# Mutating a nanobody against a DUF2116 zinc-ribbon protein

The starting design is a nanobody that sits mainly on the strands of a DUF2116 family Zn-ribbon domain-containing protein from Bacteroidota, using all three CDR loops and part of its framework.

Target: MEKRICLFCNEAINGRSDKKFCSDLCRNAHNNKLNSNENNYVRNLILMLRKNRRILQHVLTTDKITLAKQKLLDLGFNFKYITHTQITRNGHQYNYCFEYGYMLLDSGLVLVVKKQIESEHKS

Starting nanobody: QVQLVESGGGLVQAGDSLRLSCAASGLISYIDGLGWFRQAPGREREFVASIDLGSGITYGTDSVKGRFAISRDNAKNTMYLQMNSLKPEDTAVYYCAAIVDSEDSPVKEYWGQGTQVTVSS

The predicted pose of the binder on its target:
Amino acid sequence: MEKRICLFCNEAINGRSDKKFCSDLCRNAHNNKLNSNENNYVRNLILMLRKNRRILQHVLTTDKITLAKQKLLDLGFNFKYITHTQITRNGHQYNYCFEYGYMLLDSGLVLVVKKQIESEHKS
Amino acid sequence: QVQLVESGGGLVQAGDSLRLSCAASGLISYIDGLGWFRQAPGREREFVASIDLGSGITYGTDSVKGRFAISRDNAKNTMYLQMNSLKPEDTAVYYCAAIVDSEDSPVKEYWGQGTQVTVSS
Repeated sequence: MEKRICLFCNEAINGRSDKKFCSDLCRNAHNNKLNSNENNYVRNLILMLRKNRRILQHVLTTDKITLAKQKLLDLGFNFKYITHTQITRNGHQYNYCFEYGYMLLDSGLVLVVKKQIESEHKS
Repeated sequence: QVQLVESGGGLVQAGDSLRLSCAASGLISYIDGLGWFRQAPGREREFVASIDLGSGITYGTDSVKGRFAISRDNAKNTMYLQMNSLKPEDTAVYYCAAIVDSEDSPVKEYWGQGTQVTVSS
């Protein structure tokens, strides 16, 4: 005879052999926890991308700026997370966190720029 | 189209100071940033310090923090690296580099030939 345990509260289950939760309350709490974990993953990714965007915005005090890769790392920038890339006509790749982008140069210096946003007044 | 010439290197004792100069010539109006790098024998070239010419913002790597200072003069054709409290570990060939970005051409990095700094223990 197998001992059956509720998937949420770990208490013994009484009743049908196919029962996975001791009550509707535990079943609902388990499902809410699963949905929360998936939403937390997506939210954490978005927060990382927004943090990267704020760092690029913070350093960009002019139309473009040249700075050390290590300065971005010191501010908490994570080079693993970008929204998209854009390759210029000349073959150079810019990495973007929303409207702010950077190009990593061979030396380890970084150019930071802002993309022109033109869609804000469309009717 | 940009030429860079380093000077000011030499042999010094631990604890001494040196000031390196990087003179830029040619199409210098397109320079967006300047940097100092160094390379010890058998090691990879490493970043030392940089200055963004548009904003004047500077940055130095952790190993030289508080000891080295990057600057430029009012003519903006010459960048300096003031090196204080020199250590034997600072022994390297020091290079300056310029980053040129114009909308009509590829981003280019220009390098000088380097100047030797030797710090004896």

Numbering is sequential along each chain, with no antibody scheme. Binder Phe37, Phe47, Ile99 and Val107 cover a hydrophobic patch formed by target Met103, Leu105, Leu109 and Leu111. Binder Asp52 and Glu109 hydrogen-bond to the target's backbone, while binder Asp32 and Asp101 form salt bridges with target Lys64.

All structures and outcomes here are model predictions, untested by experiment. Each candidate mutates the baseline, the best nanobody so far.

## Ile28 to Thr

What is the expected binding outcome of Ile28 to Thr in CDR1?

Result: Probably improved binding. Neither side chain keeps contact with the target, so the interface offers no explanation. Thr28 enters the baseline.

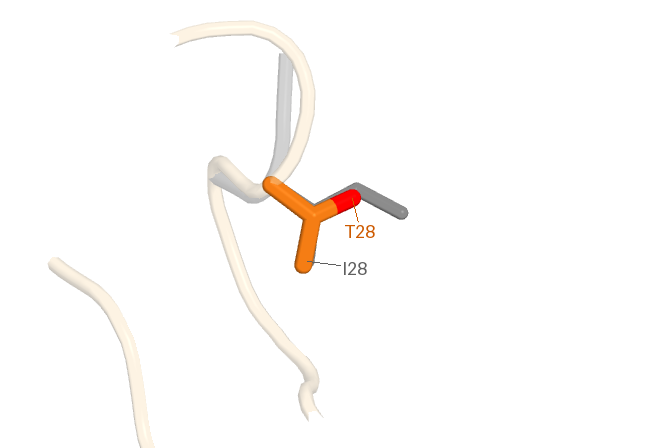
Ile28 to Thr, old side chain gray and new orange; target residues, blue elsewhere, are too distant to draw. Throughout, dashed lines are the polar contacts of just the one model drawn; only those that persist from model to model count as bonds in the text.

## Gly33 to Ile and Asp52 to Val

Do these CDR1 and CDR2 mutations give better affinity than the baseline has?

Result: No, predicted affinity is far poorer. In the baseline, Gly33 grazes target Thr66, while Asp52 rests against target Ile65 and hydrogen-bonds to the Thr66 backbone. The candidate has no reliable pose. Valine cannot make that bond and isoleucine may crowd the strand, so either could be responsible. Both are dropped.

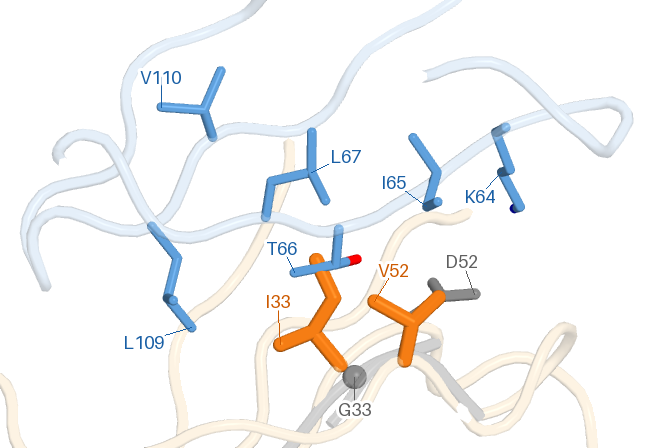
Gly33 to Ile and Asp52 to Val, overlaid on the earlier pose beside target Ile65 and Thr66.

## Asp52 to Arg

Does Asp52 to Arg make the association less stable?

Result: Yes, the modelled association becomes far less stable, with no convincing placement of the binder. A long, positive arginine probably cannot replace a short carboxylate against the backbone of target Thr66. Asp52 stays.

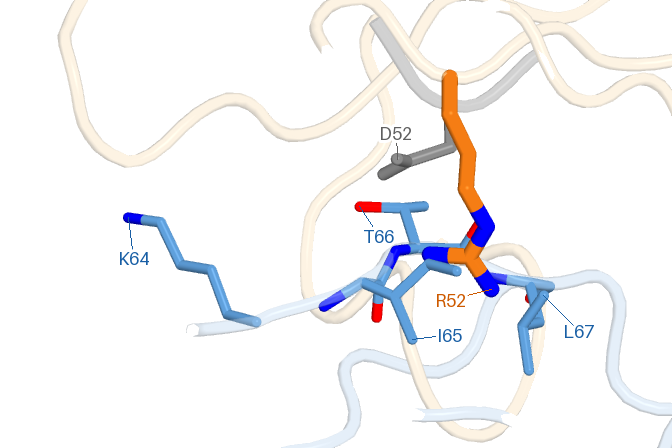
Asp52 to Arg, overlaid on the earlier pose beside target Ile65 and Thr66.

## Asp32 to Asn and Asp104 to Gly

What is the expected outcome of removing these CDR1 and CDR3 charges?

Result: Probably improved binding. Asn32 still lies against target Lys64 but gives up the salt bridge, and binder Asp101 loses a backbone hydrogen bond to that lysine. Gly104 brushes target Asn90, where aspartate had no lasting contact. Neutral residues may shed water more easily on binding, though neither mutation can be credited alone. Both are kept.

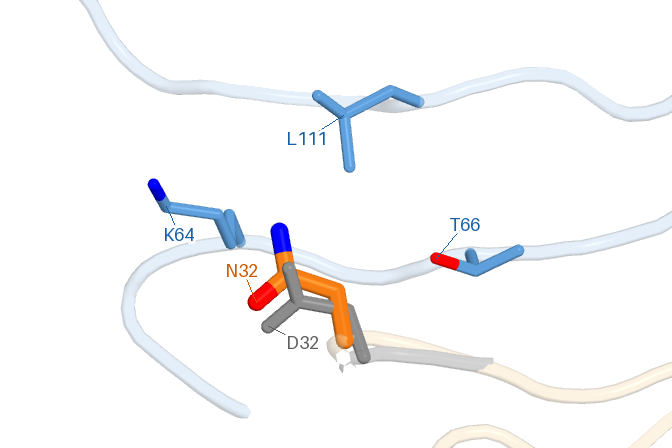
Asp32 to Asn, with target Lys64, Thr66 and Leu111.

## Ser55 to Asn and Ser105 to Phe

Do these CDR2 and CDR3 mutations improve affinity?

Result: No, predicted affinity is poorer. Ser55 only skims the target, whereas Asn55 hydrogen-bonds to target Thr61. Phe105, like serine, hardly reaches target Asn90, so its ring may be left exposed. The contacts do not clearly explain the loss, and the baseline stands.

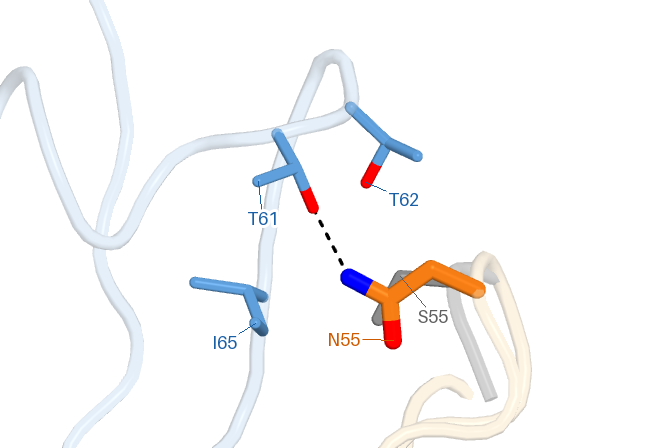
Ser55 to Asn, with target Thr61, Thr62 and Ile65.

## Asp52 to Val and Asp101 to Asn

Does replacing these CDR2 and CDR3 aspartates destabilize the association?

Result: Yes, computed stability falls sharply, and no dependable pose emerges. Valine cannot keep the hydrogen bond to target Thr66, nor asparagine the salt bridge to target Lys64. Earlier losses make position 52 the likelier cause. Neither mutation is kept.

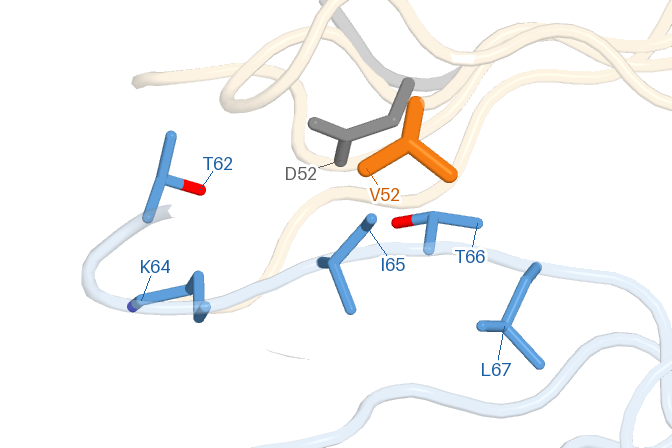
Asp52 to Val, overlaid on the earlier pose beside target Lys64, Ile65 and Thr66.

## Gly54 to Ala and Tyr59 to Gly

What binding outcome is expected from this CDR2 pair?

Result: Probably unchanged binding. Removing the Tyr59 ring gives up packing against target Ala68, Gln70 and Lys71 and a hydrogen bond to target Asp74. Ala54 settles against target Thr62, which glycine only grazes. Either the effects cancel or the tyrosine contributes little. The baseline stays.

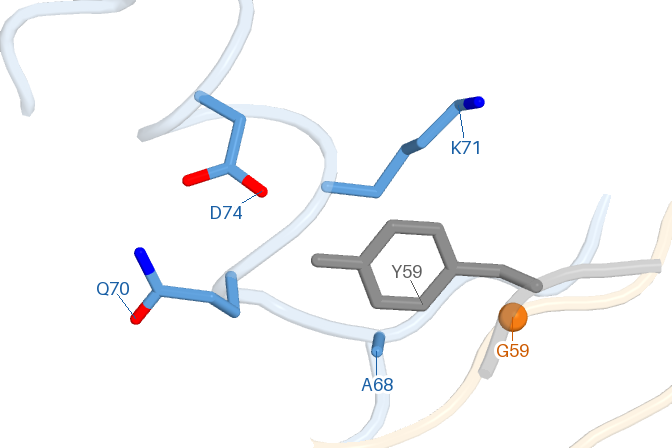
Tyr59 to Gly, with target Ala68, Gln70, Lys71 and Asp74.

## Asp101 to Leu

Does Asp101 to Leu give better affinity than the baseline has?

Result: No, predicted affinity is about equal. Leucine trades the salt bridge with target Lys64 for packing against the same residue, whose long hydrocarbon stem can suit a nonpolar partner. The baseline is unchanged.

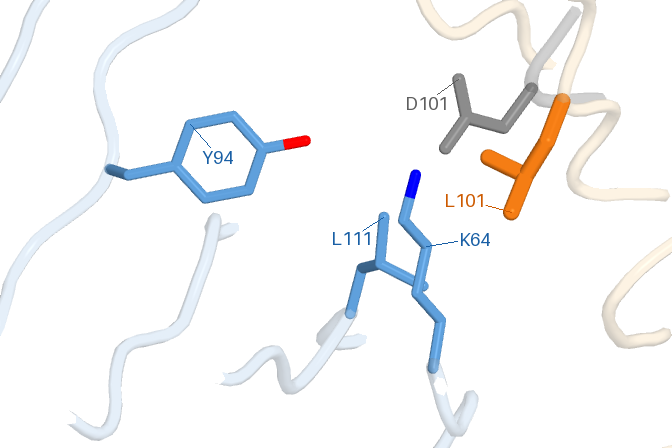
Asp101 to Leu, with target Lys64, Tyr94 and Leu111.

## Leu34 to Met and Asp101 to Leu

Does pairing Leu34 to Met with Asp101 to Leu make the association less stable?

Result: No, the modelled association becomes more stable. Leu101 again gives up the salt bridge, but now touches target Leu111 as well as Lys64. Position 34, in CDR1, has no lasting target contact before or after. Since Leu101 alone is neutral, Met34 appears to help indirectly, perhaps by adjusting the loops. Both join the baseline.

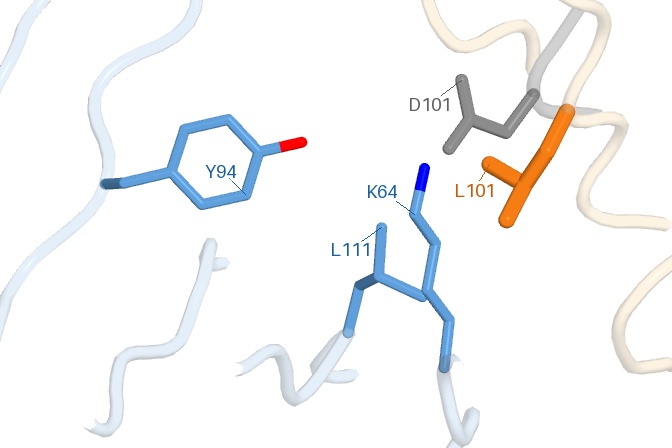
Asp101 to Leu in this pair, with target Lys64, Tyr94 and Leu111.

## Ser29 to Asp and Ile57 to Lys

What is the expected outcome of adding these CDR1 and CDR2 charges?

Result: Probably diminished binding. Lys57 lies against target Thr61 and Ile65, which isoleucine only brushes, and position 29 stays out of steady contact. These contacts leave the decline unexplained. The candidate is set aside.

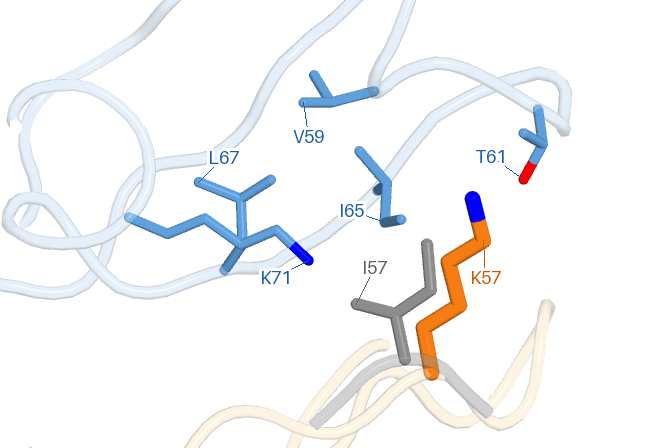
Ile57 to Lys, with target Thr61, Ile65 and Lys71.

## Ser55 to Asp and Pro106 to Met

Does this CDR2 and CDR3 pair improve affinity?

Result: No, predicted affinity is far poorer. Asp55 turns a glancing contact with target Thr61 into a hydrogen bond, and binder Gly104 gains a backbone hydrogen bond to target Asn90. Met106 keeps proline's contact with Asn90 but loses target His92. Losing proline's rigidity or adding a charge may outweigh the new bonds. Both are dropped.

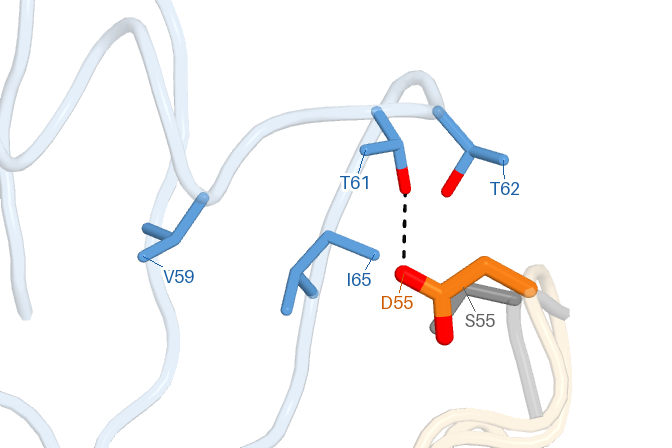
Ser55 to Asp, with target Thr61, Thr62 and Ile65.

## Ser55 to Trp and Glu109 to Tyr

Do these aromatic replacements in CDR2 and CDR3 destabilize the association?

Result: Yes, computed stability drops greatly, and the binder cannot be placed with confidence. Baseline Glu109 touches target Leu105 and hydrogen-bonds to target Ser107 and the backbone of Asp106 and Ser107. Tyrosine is unlikely to reproduce that network, and tryptophan may not fit where Ser55 skims the surface. Neither is kept.

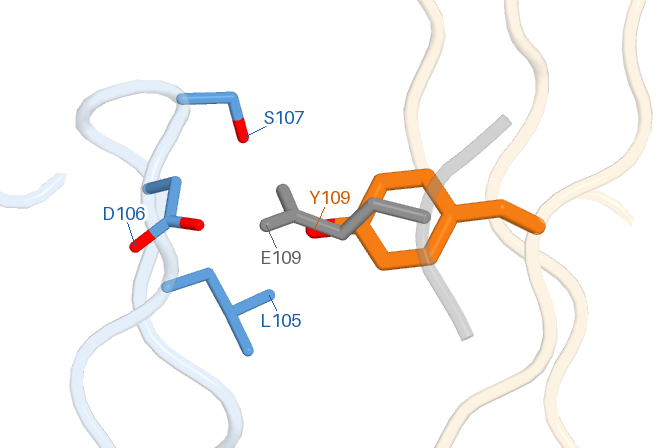
Glu109 to Tyr, with target Leu105, Asp106 and Ser107.

## Asp52 to Glu

What is the expected binding outcome of Asp52 to Glu?

Result: Probably much diminished binding, with no reliable pose. Glutamate keeps the charge but is one methylene longer, which suggests that the hydrogen bond to target Thr66 depends on exact reach. Asp52 stays.

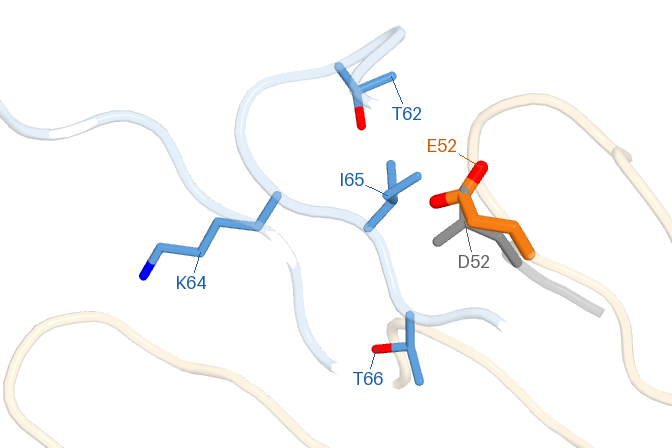
Asp52 to Glu, with target Lys64, Ile65 and Thr66.

## Ile99 to Leu

Does Ile99 to Leu in CDR3 give better affinity?

Result: No, predicted affinity is poorer. Leucine keeps target Leu105 but exchanges Leu109 for Thr66 and Leu111. Binder Phe47 also loses target Leu109, and binder Pro106 loses target His92. Moving the side chain's branch point may shift how the nanobody sits. Ile99 remains.

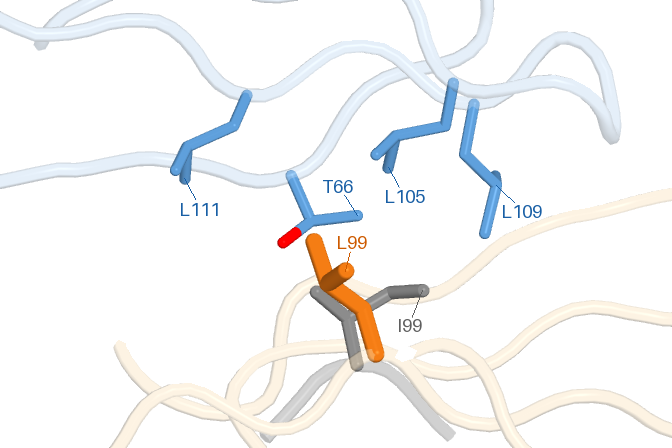
Ile99 to Leu, with target Thr66, Leu105, Leu109 and Leu111.

## Gly33 to Ala and Ile57 to Lys

Does this CDR1 and CDR2 pair make the association less stable?

Result: No, the modelled association becomes more stable. Ala33 presses against target Thr66, which glycine only grazes, while Lys57, like isoleucine, makes only light contact. Binder Tyr59 shifts onto target Leu67, leaving Ala68, Gln70 and Asp74. The new methyl group may fill a small gap, though it is not tested alone. Both mutations are kept.

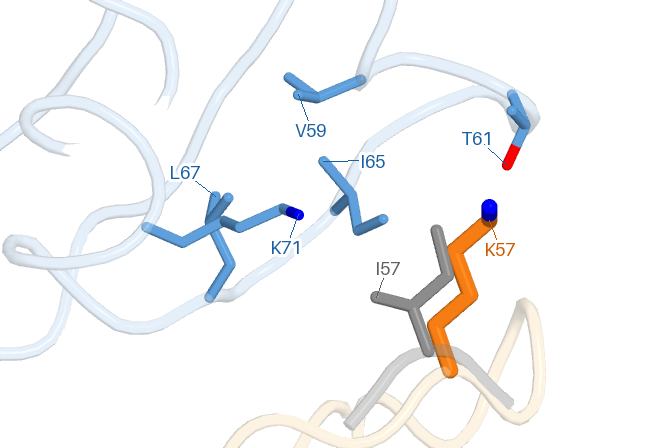
Ile57 to Lys, with target Thr61, Ile65 and Leu67.

## Ile99 to Val

What is the expected binding outcome of Ile99 to Val?

Result: Probably unchanged binding. Valine keeps target Leu105 and loses Leu109. It shares isoleucine's beta branching, which may be why it is tolerated better than leucine. The baseline keeps Ile99.

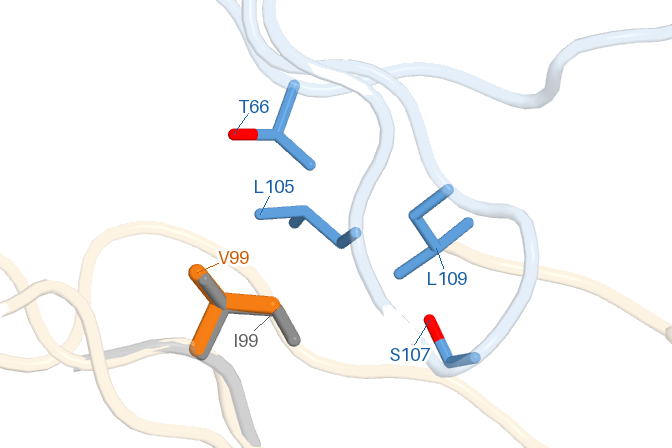
Ile99 to Val, with target Leu105 and Leu109.

## What this target wants

The best design carries Ile28 to Thr, Asp32 to Asn, Gly33 to Ala, Leu34 to Met, Ile57 to Lys, Asp101 to Leu and Asp104 to Gly. It is predicted to bind far better than the start, with moderate confidence in its interface.

Final nanobody: QVQLVESGGGLVQAGDSLRLSCAASGLTSYINAMGWFRQAPGREREFVASIDLGSGKTYGTDSVKGRFAISRDNAKNTMYLQMNSLKPEDTAVYYCAAIVLSEGSPVKEYWGQGTQVTVSS

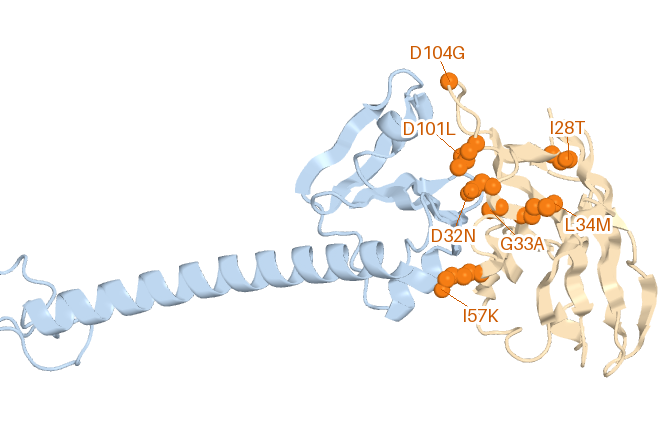
The final complex, target pale blue and binder pale orange, with mutated side chains as orange spheres.

The predictions favor hydrophobic cover of the target's strands, flanked by hydrogen bonds to its backbone. Binder Phe37, Phe47, Val107 and a beta-branched residue at 99 supply the cover, although only 99 is varied. Binder Asp52 bonds to target Thr66 and appears to need its exact length, while binder Glu109 and Pro106 hold the target around Ser107 and His92, respectively.

Salt bridges to target Lys64 appear dispensable: binder Asn32 is favored together with Gly104, and Leu101 together with Met34. A small alanine at binder position 33 is favored alongside Lys57.

In the binder, the predictions argue against replacing Asp52 or putting leucine at 99. Ile33, Met106, Tyr109 and replacements of Ser55 also accompany losses, but always with a second mutation, so their individual costs remain uncertain.